Fitting a small helical binder to a bacterial cyclase

A protein surface that mixes oily side chains with charged groups and exposed backbone poses an awkward problem. Covering the oily parts releases ordered water, but any polar group buried along the way needs a new partner. This was the problem on the target here, a bacterial adenylate/guanylate cyclase domain-containing protein, and the binder was a helical miniprotein of 83 residues.

Target sequence: MRITGTTGDLIAPTTGRVFAPCADPPSPPQIERRRLCVLIADVAGFSRQVELDDLATVLRLHELRRRLILPTMHAHRGWIASSAGDATLMAFPRSTDAVNCAVALQRALNSTRAGAAVDGDLRLHMGICAGESIAVDGDLYGHPLNIAARLQALAEPGDVYLSDGVVAEVGDVAGVRFEALGRCELRNITQPVHVYRIARGSLEG

Starting binder sequence: LRERMRAVMTDQLEQFRNFGGAGFSEELRELEKIYEEFLEVFEKSDDNSSDDEKNLEKLKKIFRKFMGKAEKFNRKFRERFYQ

Structure prediction before any mutation:
């Protein structure tokens, strides 16, 4: 039996793509435990803004993610851990990567507030926590996500809240100061968490 | 505006395709069907329609339907993997 010419073309000239069919049995999900730093960023007052004009609000959030959040995350070696809802859940290999990303995002929004009308008064509040996490096909799960989500919910618009473990791992970062906020009891977290924020002067710039 | 809605839907579909191996193929197919409905109206909004405002309102309605379904699927995805 001829293999060449008779078995068909291996090149798809006009579509520009030779697709490879998936193997019949799907691969099992990739599950691994990794120590990661999680950054959760959420738009302050998003539900109320959606109530006023749902289409415009959704489009502005999408543009904020495309133009600012995703490029900044990638520049700091981060990836999307989950894209559910209005929050952006990001993972980073190191706590310094996550902190530098959060600082860059807040600084960009503070500068844009002075000059850019496209984003309006969109402000982010953020939470950062590091720890062992479970990755399932690239999606991230675990205790650090829960803590980061609670910290993000506590943070004021424009602020970044962090667990003490993140602060200890980061140490000194040029132009960044941390302020202790004390022990906080977090919903569904058994032990109180020692919470810090990035000093607001560190985000002005 | 119309192109911005299309871009959001396209990005959302690409995101869900990356998660398709997690057993959400039917949810993805539902979103793709709504997107095809959007594209039909989107491509017809040339001179064969005498009411550009009516076509825009159709596009907005389909877009809201898509985003509502996408949010439901995001919630189902979280519940499956965050338990």
């Amino acid at each position: 039996m001829r293999i060449t010419g008779t078995t068909g073309d291996l090149i798809a000239p006009t579509t520009g793509r030779v697709f490879a069919p998936c193997a019949d049995p799907p691969s099992p999900p990739q599950i691994e435990r990794r120590r990661l730093c999680v950054l959760i960023a959420d738009v302050a007052g998003f539900s109320r803004q959606v109530e006023l004009d749902d289409l415009a609000t959704v489009l502005r959030l999408h543009e904020l993610r495309r133009r600012l959040i995703l490029p900044t995350m990638h520049a700091h070696r981060g990836w999307i851990a989950s894209s559910a809802g209005d929050a952006t859940l990001m993972a980073f290999p190191r706590s310094t990567d996550a902190v530098n990303c959060a600082v860059a995002l807040q600084r960009a929004l503070n500068s844009t507030r002075a000059g850019a009308a496209v984003d309006g008064d969109l402000r982010l509040h953020m939470g950062i926590c590091a720890g062992e996490s479970i990755a399932v096909d690239g999606d991230l799960y675990g205790h650090p996500l829960n803590i980061a989500a609670r910290l993000q919910a506590l943070a004021e618009p424009g602020d970044v809240y962090l667990s003490d473990g993140v602060v200890a791992e980061v140490g000194d970062v040029a132009g960044v100061r941390f302020e202790a906020l004390g022990r906080c009891e977090l919903r569904n977290i058994t032990q109180p968490v020692h919470v810090y924020r990035i000093a607001r002067g560190s985000l002005e710039g | 505006l119309r192109e911005r809605m299309r871009a959001v839907m396209t990005d959302q579909l690409e995101q869900f395709r990356n998660f398709g191996g997690a057993g959400f193929s039917e949810e993805l197919r539902e979103l793709e069907k709504i997107y095809e409905e959007f594209l039909e109206v989107f491509e017809k909004s040339d001179d064969n329609s005498s009411d550009d405002e009516k076509n825009l309102e159709k596009l907005k309605k389909i877009f809201r339907k898509f985003m509502g379904k996408a949010e439901k699927f995001n919630r189902k995805f979280r519940e499956r993997f965050y338990q």

Every structure and outcome described here was computed, and none was measured. The starting design could not be placed on the target with confidence. Each variant was made from the best design so far and compared with it.

With M5L, in the binder's first helix, predicted binding was greatly improved. The binder now settled into a defined position, with its Leu5 against the target's Leu59. Leucine is branched and less flexible than methionine, and it favors helices, so it may have offered a better-defined hydrophobic surface. With no reliable earlier pose to compare, that remained an inference. M5L was carried forward.

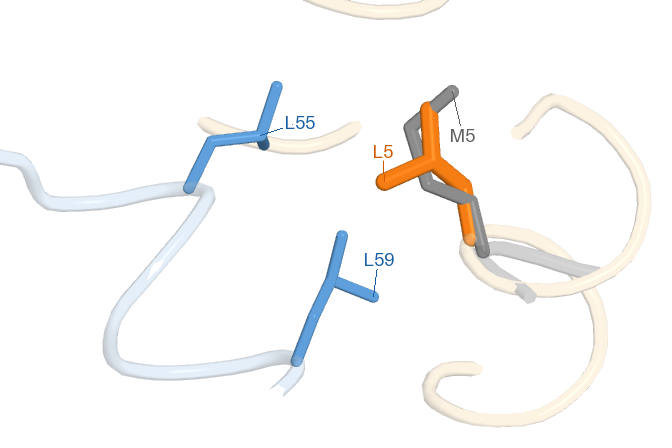
The M5L substitution near the target's Leu55 and Leu59, with the old side chain in gray, the new one in orange and target residues in blue. Only one of the repeated predictions is pictured each time, with dashes for its possible hydrogen bonds; the discussion ignores those that don't recur across predictions.

R4V + E14N + R78N was predicted to be severely damaging, and the binder lost its defined position. Its Arg4 had lain against the target's Leu59 and its Arg78, in the fourth helix, against the target's Ala84, while its Glu14 had no steady partner. Arginine's long hydrocarbon stem can pack where shorter side chains cannot reach, and both valine and asparagine are poorer helix formers. Either effect could have contributed, and the variant was discarded.

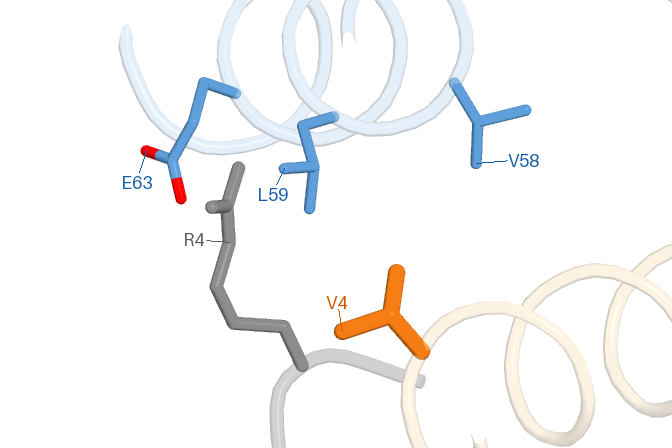
R4V beside the target's Val58, Leu59 and Glu63.

Predicted affinity fell sharply with D11Q, which also left no dependable pose. The binder's Asp11, in the first helix, had both rested against and hydrogen-bonded to the target's His62. Glutamine can form hydrogen bonds too, but it is longer and uncharged. Since it was the only substitution, the result suggested that aspartate's short reach or negative charge suited this histidine, and Asp11 stayed.

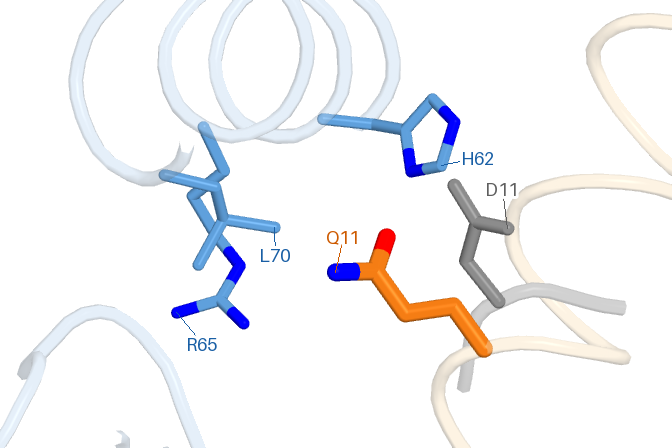
D11Q with the target's His62, Arg65 and Leu70.

The modelled interface deteriorated badly under V8A + K60W + R64W, to the point that the binder's placement was uncertain. Its Val8 had touched the target's His62. In its fourth helix, Lys60 had leaned on the target's Leu55 and Arg64 had formed a salt bridge with the target's Asp54. The variant shrank one contact, removed a charge pair and added bulky rings, so no single cause could be picked out. It was dropped.

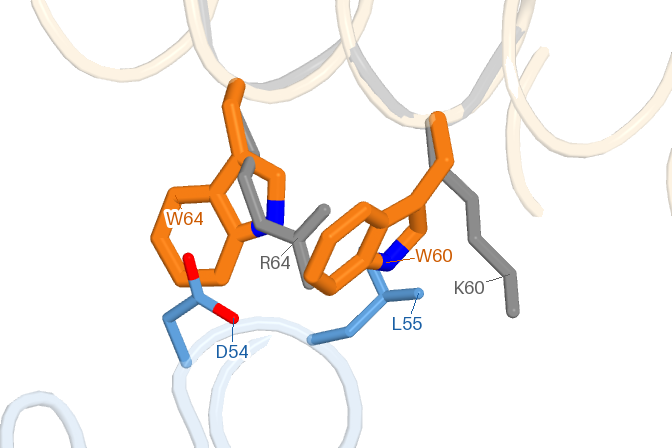
R64W and K60W, laid onto the earlier design's pose, near the target's Asp54 and Leu55.

K60R + Q83A was inferior by the score and was not kept. The binder's Arg60 still met the target's Leu55, and its terminal Ala83 made a backbone hydrogen bond to the target's Asn188, which glutamine had only grazed. The pose shifted, bringing the binder's Phe77, Phe81 and Tyr82 onto the target's Asp139, Leu145 and Ala149, respectively, but breaking a hydrogen bond from the binder's Tyr82 to the target's Ser82. These contacts did not readily explain the decline.

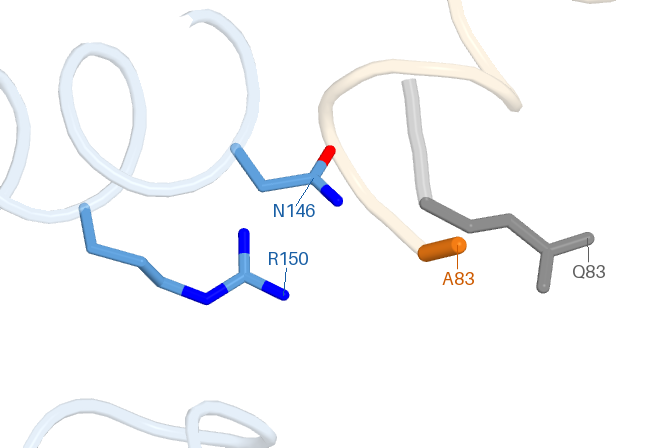
Q83A beside the target's Asn146 and Arg150.

R64A + R78Q + Q83H greatly reduced predicted binding, leaving no reliable pose. The binder gave up Arg64's salt bridge to the target's Asp54 and Arg78's packing on the target's Ala84, whereas its Gln83 had had little contact to lose. Removing positive charge near an acidic surface was a plausible cause, although neither arginine was tested alone. The best design so far still carried only M5L.

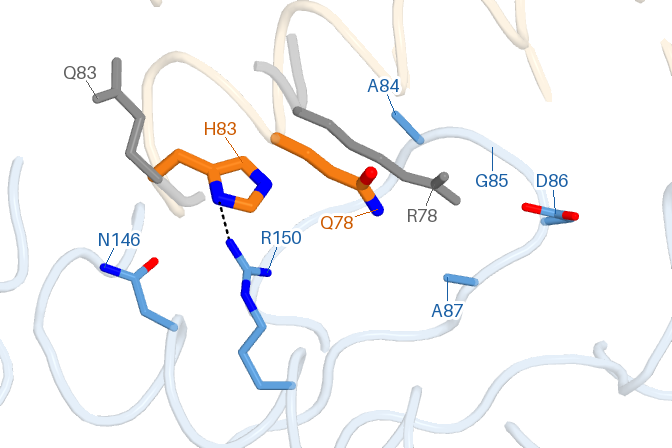
R78Q and Q83H, with the target's Ala84 to Ala87, Asn146 and Arg150.

Under F77I + F81M, both in the binder's fourth helix, the modelled interface improved greatly. The binder's Phe77 had only brushed the target's Ser82, but Ile77 sat on the target's Ser83 and Ala84. The binder's Phe81 had met the target's Tyr141, while Met81 also reached the target's Ser82, Asp139 and Leu140. Aliphatic side chains probably followed this uneven surface better than rigid rings.

The binder's first helix gained too, with Gln12 touching the target's Gly85 and Gln15 hydrogen-bonding to the target's Arg65 and Ser82 backbone, although the binder's Tyr82 lost its bond to that serine. The two substitutions shared the credit and were carried forward together.

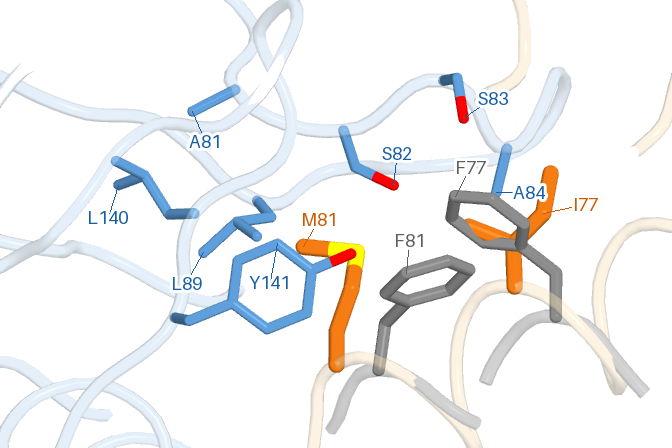
F81M and F77I among the target's Ala81 to Ala84, Leu89, Leu140 and Tyr141.

E26P + K61A + M67L was predicted to be advantageous, and all three substitutions were adopted. In the binder's fourth helix, Leu67 packed against the target's Val58, which methionine had scarcely reached. Binder positions 26 and 61 made no steady contact before or after, though they could have influenced the fold. Elsewhere the binder's Phe19 gained contact with the target's Asp139, and its Gly20 formed a hydrogen bond with the target's Asp137, backbone to backbone. In exchange, its Gln12 and Gln15 left the target's Gly85, and its Arg80 lost a salt bridge to the target's Asp139. Closer packing by leucine was a reasonable explanation, but it was never isolated.

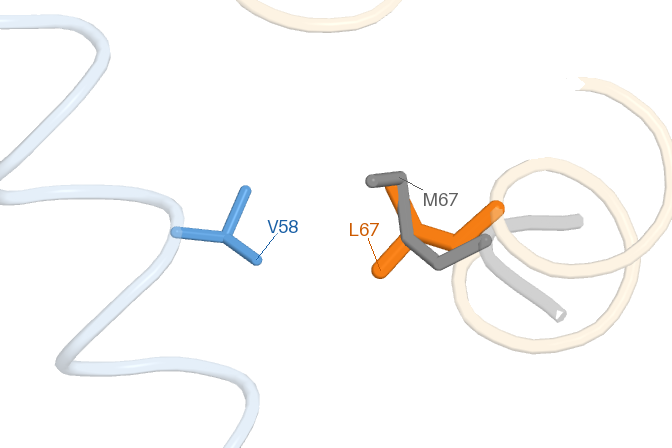
M67L next to the target's Val58.

With R75A, predicted binding was essentially unchanged. This position in the binder's fourth helix had no steady target contact as either residue, so the arginine appeared dispensable. The binder's Gln12 and Gln15 returned to the target's Gly85 without evident benefit, and the substitution was not adopted.

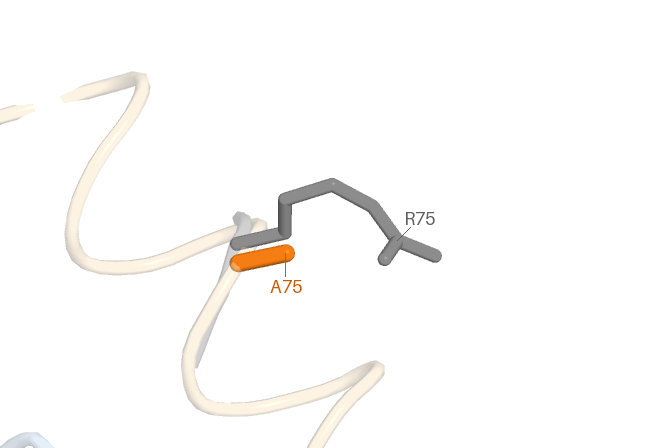
R75A, with no target residue close enough to be drawn.

Predicted affinity decreased with F24Y + K60Y. In the binder's second helix, Tyr24 made firmer contact with the target's Pro26 than phenylalanine had, and the binder's Tyr60 kept the contact with the target's Leu55. However, the pose moved and the binder's Asn74 came off the target's Asp86. Accommodating the tyrosines may have cost a better fit elsewhere, and the variant was set aside.

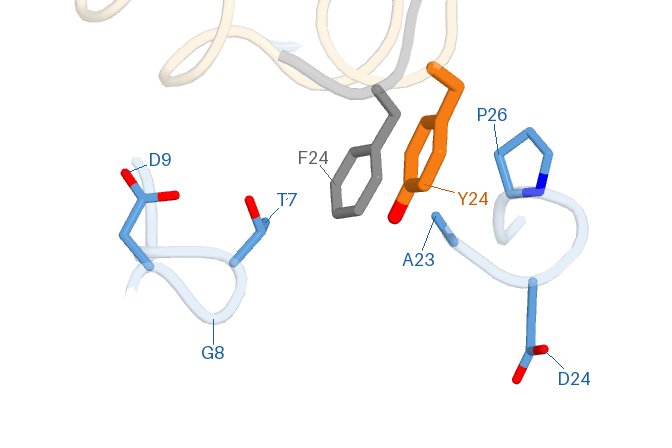
F24Y near the target's Thr7 to Asp9, Ala23, Asp24 and Pro26.

R78K + Y82V was predicted to be damaging and was not retained. By now the binder's Arg78 formed a salt bridge with the target's Asp86, and lysine found no steady partner in this model. In the binder's tail, Tyr82 had spanned the target's Ile40, Leu145 and Ala149, while the smaller valine reached only Ala149. The binder's Phe16 also left the target's Ser83, and its Gly20 lost the backbone bond to the target's Asp137. The decline could have come from any of these losses.

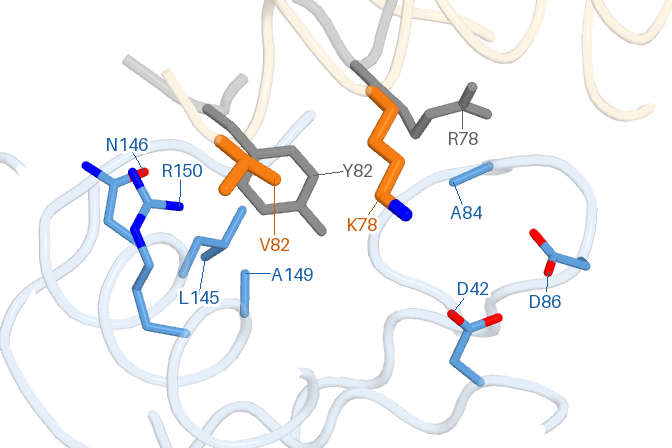
Y82V and R78K with the target's Asp42, Ala84, Asp86, Leu145, Asn146, Ala149 and Arg150.

L5F + F63K was far inferior by the score, with no trustworthy pose, and was rejected. The binder's Leu5 had covered the target's Leu59, and its Phe63, in the fourth helix, the target's Leu55 and Val58. Lysine would bring a charge to this oily patch, and phenylalanine might not fit where leucine had. Either could have been enough.

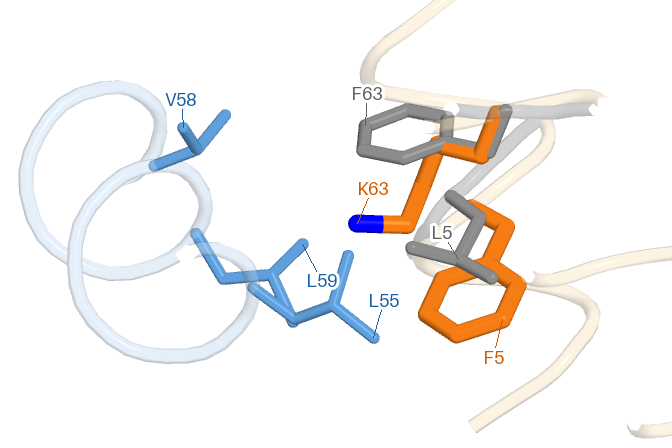
F63K and L5F, laid onto the earlier design's pose, near the target's Leu55, Val58 and Leu59.

Q15D + E36G + R78K was predicted to be tolerated. The binder's Gln15 had hydrogen-bonded to the backbone of the target's Ser82 and Ala84, whereas Asp15 paired with the target's Arg65. This time the binder's Lys78 bridged to the target's Asp42 and Asp86 and packed on Ala84 and Ala87, so lysine could serve here in a shifted pose. Binder position 36 made no steady contact either way. The binder's Met81 gained the target's Leu89, but its Phe16 and Phe19 lost packing on the target's loops. Gains and losses seemed to cancel, and the best design so far stood.

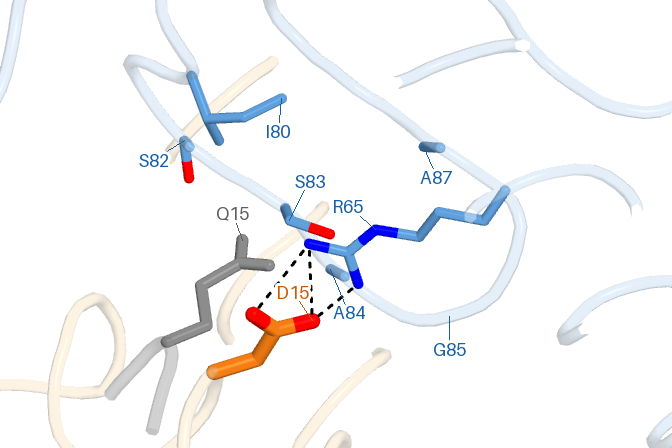
Q15D with the target's Arg65, Ile80, Ser82 to Gly85 and Ala87.

The modelled interface deteriorated with F19N. From the loop after the binder's first helix, Phe19 had covered the target's Ile80 to Ser83 as well as Gly138 and Asp139. Asparagine offered just a hydrogen bond to the target's Ser83. As the pose shifted, the binder's Met81 reached the target's Leu89, but its Gln15 lost its bonds to the target's backbone and its Asn74 left the target's Asp86. A small polar group apparently could not replace a ring lying across two stretches of the target, so Phe19 stayed.

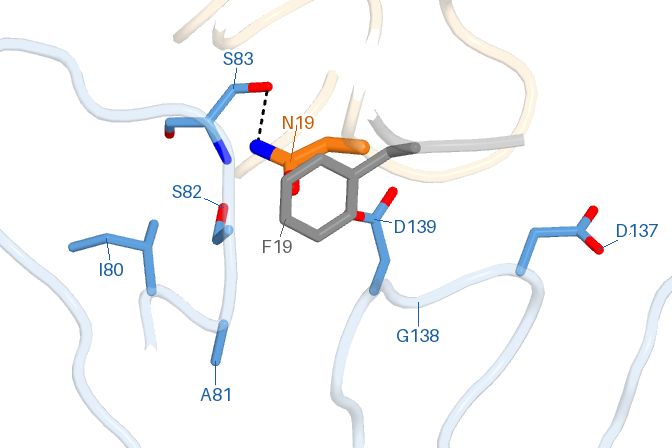
F19N between the target's Ile80 to Ser83 and Asp137 to Asp139.

E79A + Y82V left predicted binding about the same and was not carried forward. The binder's position 79, in the fourth helix, had no steady contact before or after. Its Val82 lost the target's Ile40 but held both Leu145 and Ala149. Tyrosine was therefore not indispensable, and valine alone was unlikely to explain the decline with R78K + Y82V.

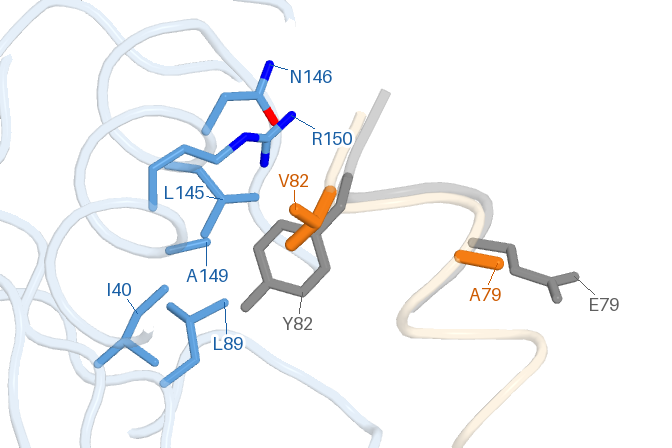
Y82V and E79A, with the target's Ile40, Leu89, Leu145, Asn146, Ala149 and Arg150.

With Q12S + Y82V, predicted affinity decreased steeply. Neither glutamine nor serine at the binder's position 12 had a steady target contact, but the pose shifted and its Val82 left the hydrophobic patch, merely skimming the target's Asn146. The binder's Asn74 gained a hydrogen bond to the target's Ser83, while its Gln15, Phe19 and Gly20 lost their links to the target's Ser82, Gly138 and Asp137, respectively. Because valine had been tolerated alongside E79A, suspicion fell on Ser12 or on the combination, perhaps through weakening of the first helix. The variant was discarded.

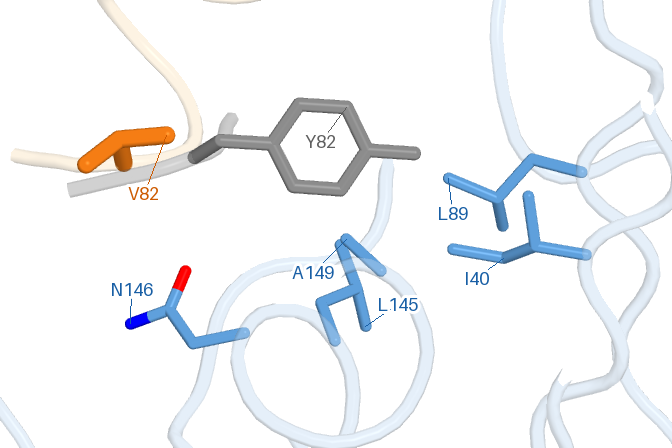
Y82V near the target's Ile40, Leu89, Leu145, Asn146 and Ala149.

The best design overall carried M5L + E26P + K61A + M67L + F77I + F81M. It had a confidently modelled interface, and its predicted binding was greatly improved over the start.

Final binder sequence: LRERLRAVMTDQLEQFRNFGGAGFSPELRELEKIYEEFLEVFEKSDDNSSDDEKNLEKLKAIFRKFLGKAEKFNRKIRERMYQ

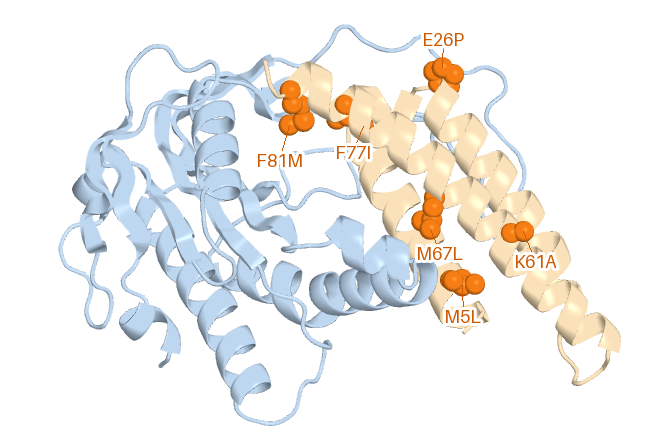
The final complex, with the target in pale blue, the binder in pale orange and side chains that differ from the start as orange spheres.

On the target's helical patch, the predictions favored hydrophobic cover with polar partners at the edges. The binder's Leu5 and the stem of Arg4 lay on the target's Leu59, and its Phe63 and Leu67 covered the target's Val58, with Phe63 and Lys60 on Leu55. Its Val8 and the short, acidic Asp11 met the target's His62, and its Arg64 paired with the target's Asp54.

On the target's loops and strands, they favored an aromatic ring at binder position 19 and aliphatic side chains at 77 and 81. The binder's Gln15, Gly20 and Asn74 bonded to exposed target backbone, though Gln15 could be traded for a salt bridge. A positive residue at binder position 78 suited the target's Asp86, and a hydrophobic one at 82 suited its Leu145 and Ala149, with arginine and tyrosine the more dependable choices.

The clearest changes to avoid were glutamine at binder position 11 and asparagine at 19. On the weaker evidence of combined substitutions, the predictions also disfavored aromatic rings at 5, 60 and 64, a charge at 63, removal of the positive charge at 64 or 78, and serine at 12 alongside valine at 82.